# Side-chain preferences at a nanobody interface with GvpL/GvpF

The starting design is a nanobody of 115 residues that lies against a largely helical face of its target, the gas vesicle protein GvpL/GvpF, using all three CDR loops and part of its framework. All structures and binding effects described here are predictions, and none has been measured.

Target sequence: MRPAMLDGLVEVHACLRFDEEEALVAAHDERLSGTRSTYDLVTWRRARSDALLAPVAAAARGQVLLPDRVPTEERRAFLLPHEDVASARAVITALTHLAGVETECTGPLPPVSFVPAPPI

Starting nanobody: QVQLQESGGGLVQPGGSLRLSCAASGSIEDILMMGWYRQPPGKQREWVATILSTGAPAYADSVKGRFAISRDNAKNTVYLQMNDLKPEDTAVYYCNAVGWDPKSWGQGTQVTVSS

Residues are numbered sequentially along each chain, not by an antibody scheme. In CDR1, Met33 rests on target Leu52 and Pro55. In CDR2, the binder's own Leu52 meets target Ala94 and Leu95, Thr54 meets target His97, and Ala58 meets target Val91. Framework Trp47 covers target Pro55, Ser87 and Val91, while Asp61 hydrogen-bonds to target Ser87 near the like charge of target Asp84. In CDR3, Val98 touches target Ala51, and Trp100 lies against target Ala26, Glu30 and Trp44.

Each candidate carries one or more binder mutations and is compared with its parent, the incumbent, which is the best design so far.

## CDR1 and CDR2 against the helices

The first candidate has tyrosine in place of Leu32, which only grazes target Arg48, Leu52 and Leu98. By the model it is less likely to bind, and leucine stays. No reliable pose emerges, so poor accommodation of the larger ring is only a conjecture.

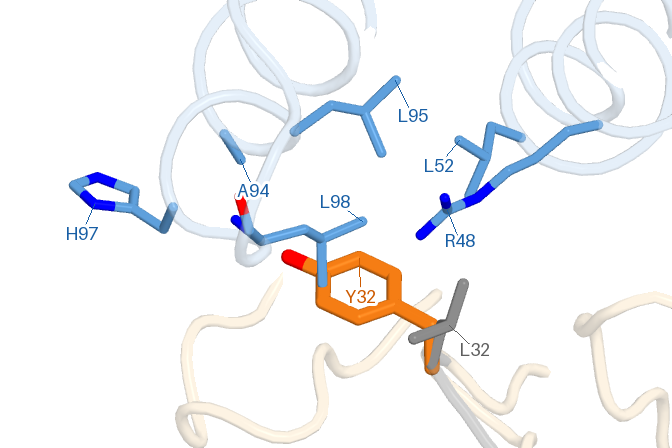
Tyrosine (orange) in place of Leu32 (gray), overlaid on the earlier pose, with target residues including Arg48, Leu52 and Leu98 in blue. The close-ups each come from a single predicted structure, whose polar contacts are dashed; only those that persist from model to model count as bonds in the text.

Next comes valine in place of Ala58, whose methyl group rests on target Val91. The model finds this candidate far more likely to bind, and it becomes the incumbent. Val58 reaches both Ala90 and Val91 of the target, and the backbone of binder Trp100 gains a hydrogen bond to target Arg48. The two added methyl groups probably cover more of this nonpolar helix surface.

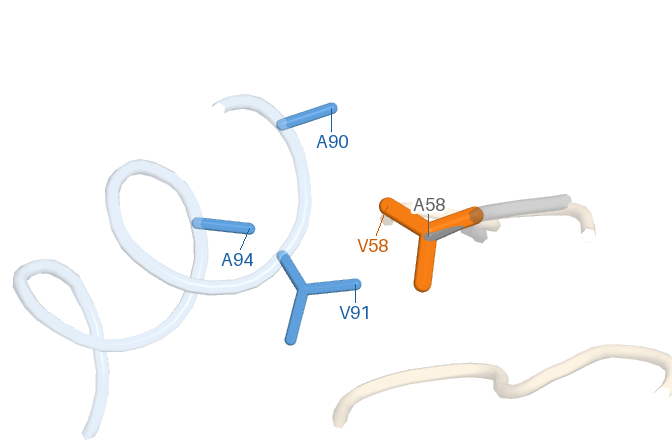
Valine in place of Ala58, beside target Ala90, Val91 and Ala94.

Isoleucine in place of Met33 alters the side chain lying on target Leu52 and Pro55. Binding becomes far less likely in the model, and the mutation is dropped. The complex cannot be placed with confidence. Since both residues are hydrophobic, methionine's reach and flexibility may be what matters.

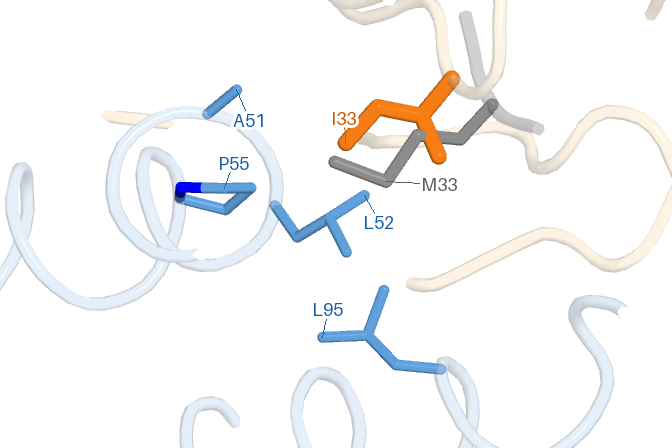
Isoleucine in place of Met33, with target Ala51, Leu52, Pro55 and Leu95.

One candidate combines lysine in place of Leu32 with phenylalanine in place of both Val58 and Tyr59. In the incumbent, Leu32 contacts target Leu98, Val58 covers target Ala90 and Val91, and Tyr59 brushes target Ser87. The combination is predicted to be far less likely to bind and is discarded. It has no dependable pose. A charge beside leucine or a crowded ring at position 58 could be responsible, but neither is isolated.

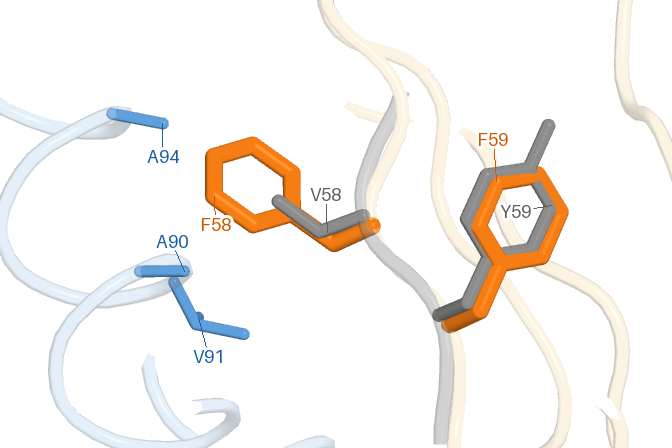
Phenylalanine in place of Val58 and Tyr59, overlaid on the earlier pose near target Ala90, Val91 and Ala94.

Valine in place of Ala56 enlarges a residue that has no consistent target contact. This candidate is more likely to bind, by the model, and takes over as incumbent. Val56 lies against target His97, suggesting that a longer side chain bridges a gap that alanine leaves open.

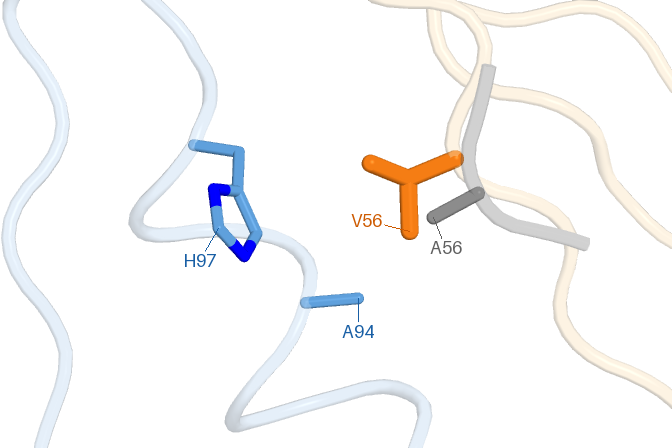
Valine in place of Ala56, near target Ala94 and His97.

## CDR3 and the surroundings of target His97

In CDR3, a candidate has threonine in place of Gly99, alanine in place of Asp101 and aspartate in place of Pro102. None of the original residues steadily touches the target. The modelled likelihood of binding is about the same, so the incumbent stands. The backbones of Thr99 and Ala101 hydrogen-bond to target Arg48, Asp102 grazes it, and binder Trp100 meets target Phe18. These added contacts bring no evident benefit.

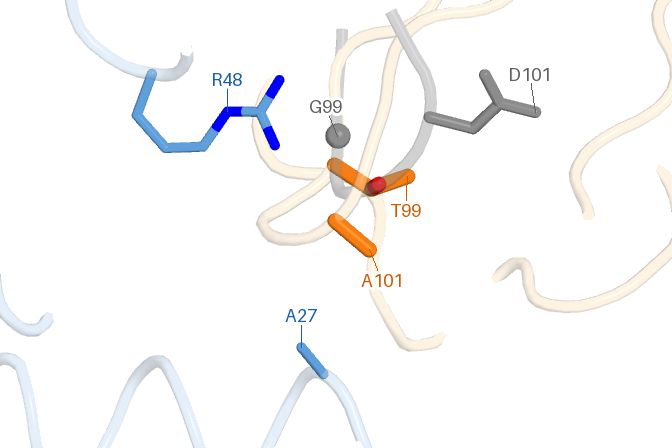
Threonine in place of Gly99 and alanine in place of Asp101, with target Ala27 and Arg48.

Asparagine in place of Thr54 changes a residue that leans on target His97. The model rates the candidate less likely to bind, and threonine is retained. Asn54 hardly reaches the histidine and binder Val56 loses it, although binder Val98 gains target Leu52. The longer amide seems to fit this edge less well.

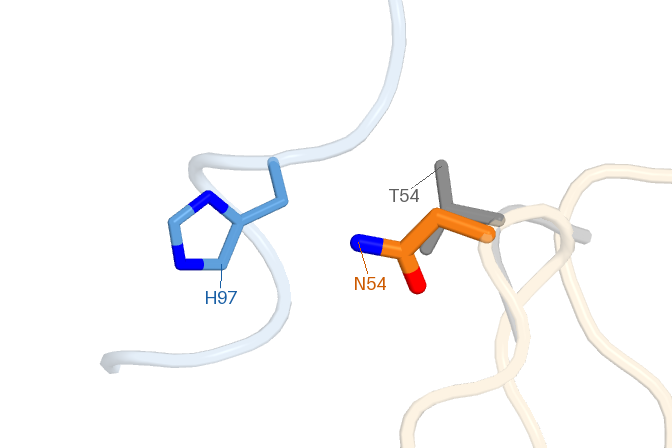
Asparagine in place of Thr54, beside target His97.

The next candidate has threonine in place of Met33, isoleucine in place of Val56 and alanine in place of Asp101. Met33 contacts target Leu52 and Pro55, Val56 contacts target His97, and Asp101 has no regular partner. Binding is less likely according to the model, and none of the three is kept. Ile56 holds the histidine contact and the Ala101 backbone bonds to target Arg48, but Thr33 only skims target Leu52, Leu95 and Leu98. Binder Leu52 and Thr54 also lose target Leu95 and His97, respectively. Shortening residue 33 is a plausible but unproven cause.

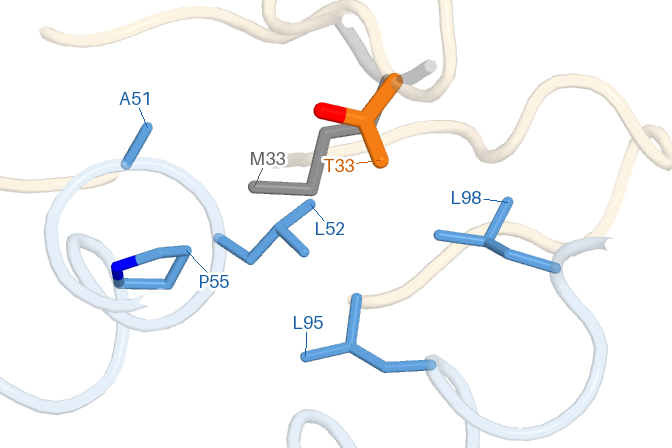
Threonine in place of Met33, among target Leu52, Pro55, Leu95 and Leu98.

Aspartate in place of Val56 is then joined by threonine in place of Gly99 and aspartate in place of Pro102. Of the outgoing residues, only valine has a steady partner, target His97. By the model, this candidate is more likely to bind, and all three mutations pass into the new incumbent. Asp56 hydrogen-bonds to the histidine, Thr99 brushes target Ala51, and Asp102 makes no lasting contact. Binder Tyr59 and Asp61 gain backbone hydrogen bonds to target Ser87, and Trp100 gains target Phe18. A carboxylate is a natural partner for a histidine ring NH, but the gain cannot be assigned to one mutation.

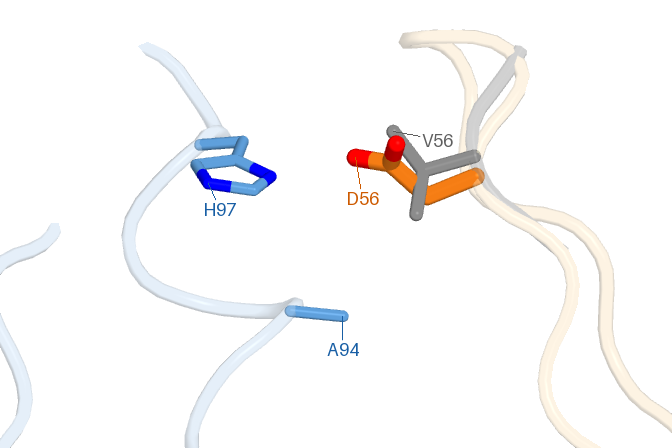
Aspartate in place of Val56, with target Ala94 and His97.

## The patch around target Pro55

Proline in place of Thr50 replaces a residue in only light contact with target Pro55. The candidate is far less likely to bind in the model and is set aside. Pro50 grazes target Val91, and although binder Trp47 gains contact with target Ser87, both backbone hydrogen bonds to that serine disappear. Proline lacks an amide hydrogen and may distort the strand leading into CDR2.

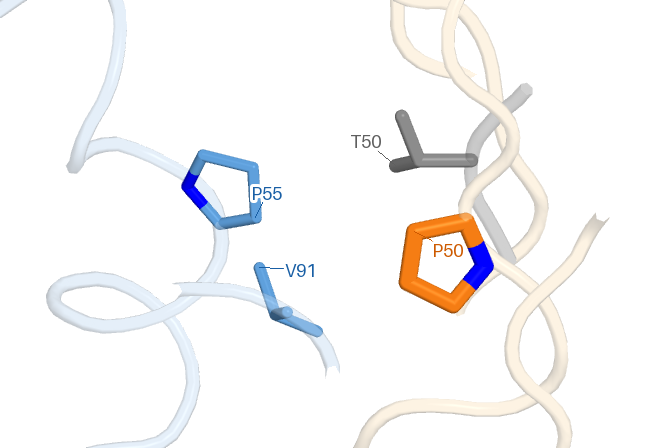
Proline in place of Thr50, near target Pro55 and Val91.

Another candidate has arginine in place of Met33, which now rests on target Leu52. The prediction makes binding far less likely, so methionine remains. No trustworthy pose is found. Arginine is long and flexible, but its charge presumably suits these nonpolar surroundings poorly.

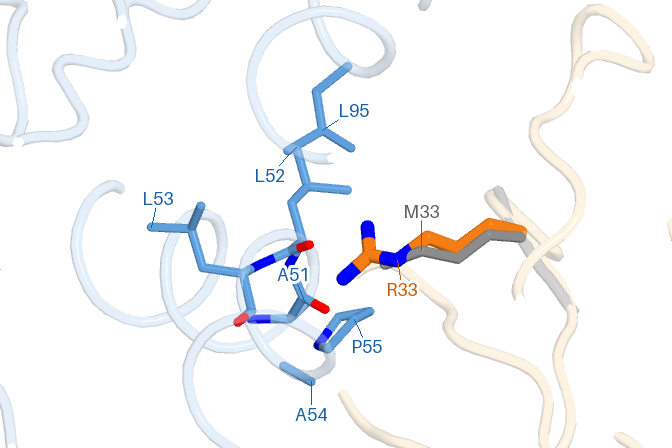
Arginine in place of Met33, overlaid on the earlier pose near target Leu52, Pro55 and Leu95.

## The CDR2 turn and its supporting strand

Asparagine in place of Thr54 returns in the current background, where threonine touches target His97 and Leu98. The model again judges binding less likely, and the incumbent holds. Asn54 keeps only a faint contact with the histidine, which suggests that the amide cannot reproduce threonine's close fit.

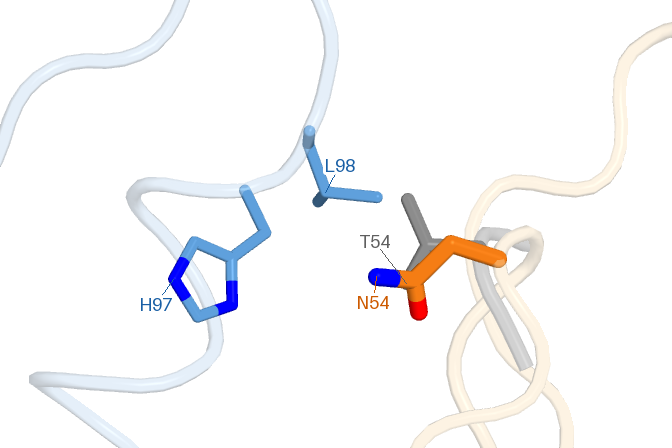
Asparagine in place of Thr54, with target His97 and Leu98.

Valine in place of binder Leu52 shortens a side chain that spans target Ala94, Leu95 and Leu98. This candidate is far less likely to bind, by the model, and is not adopted. Val52 touches the same three residues, yet binder Thr54 and Asp56 lose their hold on target His97. Binder Trp100 exchanges target Leu52 for target Ala23 and Trp44, while binder Leu32 gains target Leu98. The shorter side chain may keep its partners only by shifting the rest of the interface.

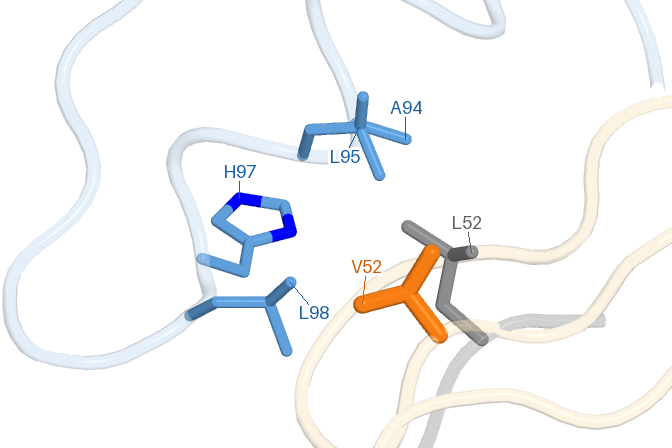
Valine in place of binder Leu52, against target Ala94, Leu95, His97 and Leu98.

With histidine in place of Thr54, a ring occupies the position that contacts target His97 and Leu98. The predicted likelihood of binding falls, and threonine stays. His54 hydrogen-bonds to the backbone of target His97 and rests on target Leu98, while binder Asp56 adds packing against the target histidine. These contacts do not explain the decline, though the ring's bulk may carry a cost.

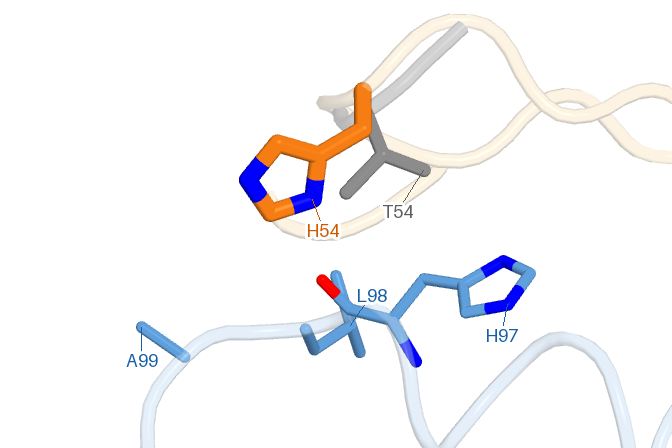
Histidine in place of Thr54, beside target His97, Leu98 and Ala99.

Glutamate in place of Thr50 revisits the residue that grazes target Pro55. In the model, binding is far less likely, and the candidate is rejected. Without a reliable pose the reason is uncertain, but a longer, charged side chain may be hard to bury here.

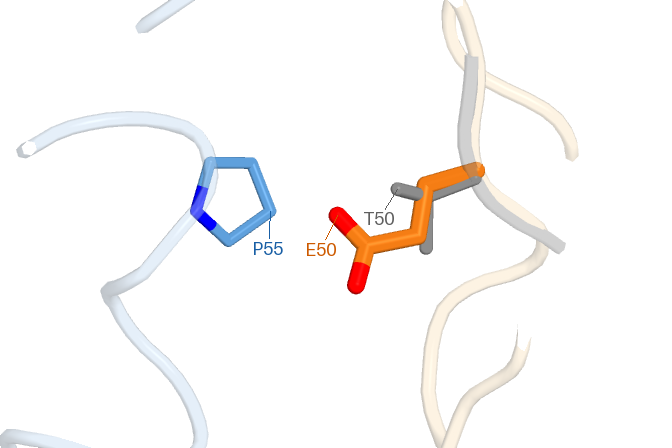
Glutamate in place of Thr50, overlaid on the earlier pose beside target Pro55.

Phenylalanine in place of Ser53 enlarges a residue that just reaches target Leu98. The result is far less likely to bind, by the model, so serine is kept. The ring settles on that leucine, but binder Thr54 loses target His97. Making room for it may displace the turn.

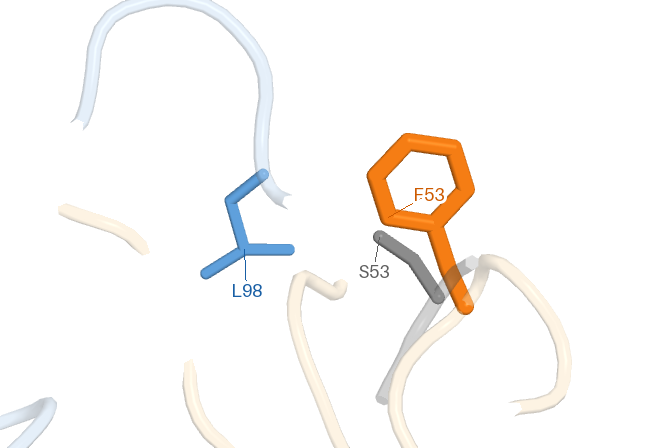
Phenylalanine in place of Ser53, next to target Leu98.

## Hydroxyl side chains in CDR3 and CDR2

Serine in place of Thr99 removes a methyl group from a residue that brushes target Ala51. The model finds the candidate about as likely to bind as the incumbent, which stays. Ser99 makes the same glancing contact, so the methyl appears to contribute little.

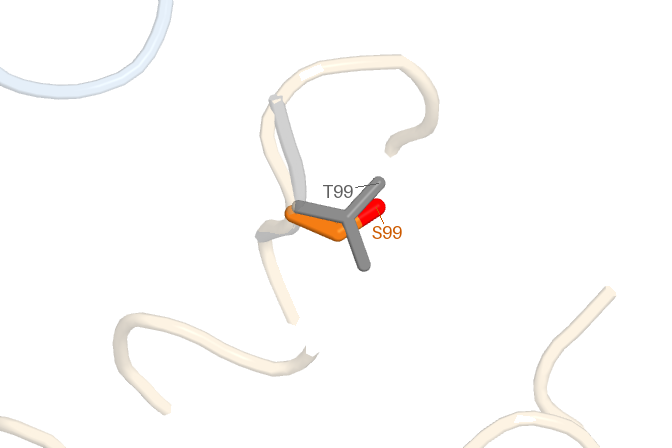
Serine in place of Thr99, with no target residue near enough to be drawn.

Serine in place of Thr54 makes the same change at the contact with target His97 and Leu98. Predicted binding is essentially unchanged, and threonine is retained. Ser54 still touches the histidine, but neither it nor binder Leu52 keeps target Leu98, while binder Asp56 gains target Ala94. Set beside asparagine and histidine, this suggests that a small hydroxyl-bearing residue suits the position.

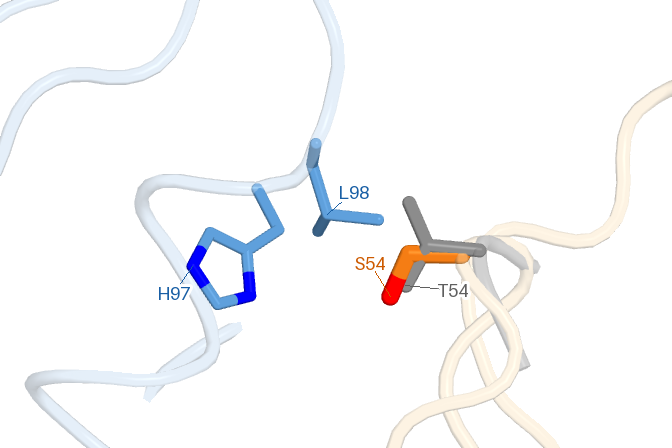
Serine in place of Thr54, near target His97 and Leu98.

## The interface as a whole

The best design has aspartate in place of Ala56, valine in place of Ala58, threonine in place of Gly99 and aspartate in place of Pro102. By the model it is far more likely to bind than the starting nanobody, and its interface is predicted with confidence.

Final nanobody: QVQLQESGGGLVQPGGSLRLSCAASGSIEDILMMGWYRQPPGKQREWVATILSTGDPVYADSVKGRFAISRDNAKNTVYLQMNDLKPEDTAVYYCNAVTWDDKSWGQGTQVTVSS

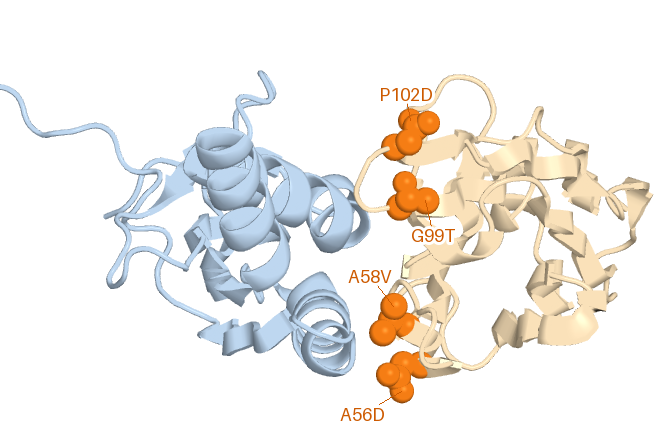
The final complex, with the target in pale blue, the binder in pale orange and the side chains that differ from the start as orange spheres.

The predictions favor a binder with a hydrophobic centre. Met33 lies on target Leu52, Trp47 on target Pro55 and Val91, and binder Leu52 on target Ala94, Leu95 and Leu98. A compact valine at position 58, covering target Ala90 and Val91, gives the clearest gain from a single mutation. In CDR3, Val98 meets target Ala51 and Trp100 meets target Phe18, Arg48, Leu52 and Val101, although these two, like Trp47, are never varied.

Around this centre, the predictions favor modest polar side chains: threonine or serine at binder position 54, and a residue at 56 that reaches target His97, with aspartate in the best combination. Binder Tyr59, Asp61 and Lys64 supply hydrogen bonds to target Ser87, while positions 99 and 102 appear tolerant. The changes to avoid in the binder, by the model, are branching or positive charge at 33, proline or glutamate at 50, shortening at 52, and larger side chains at 32, 53 or 54.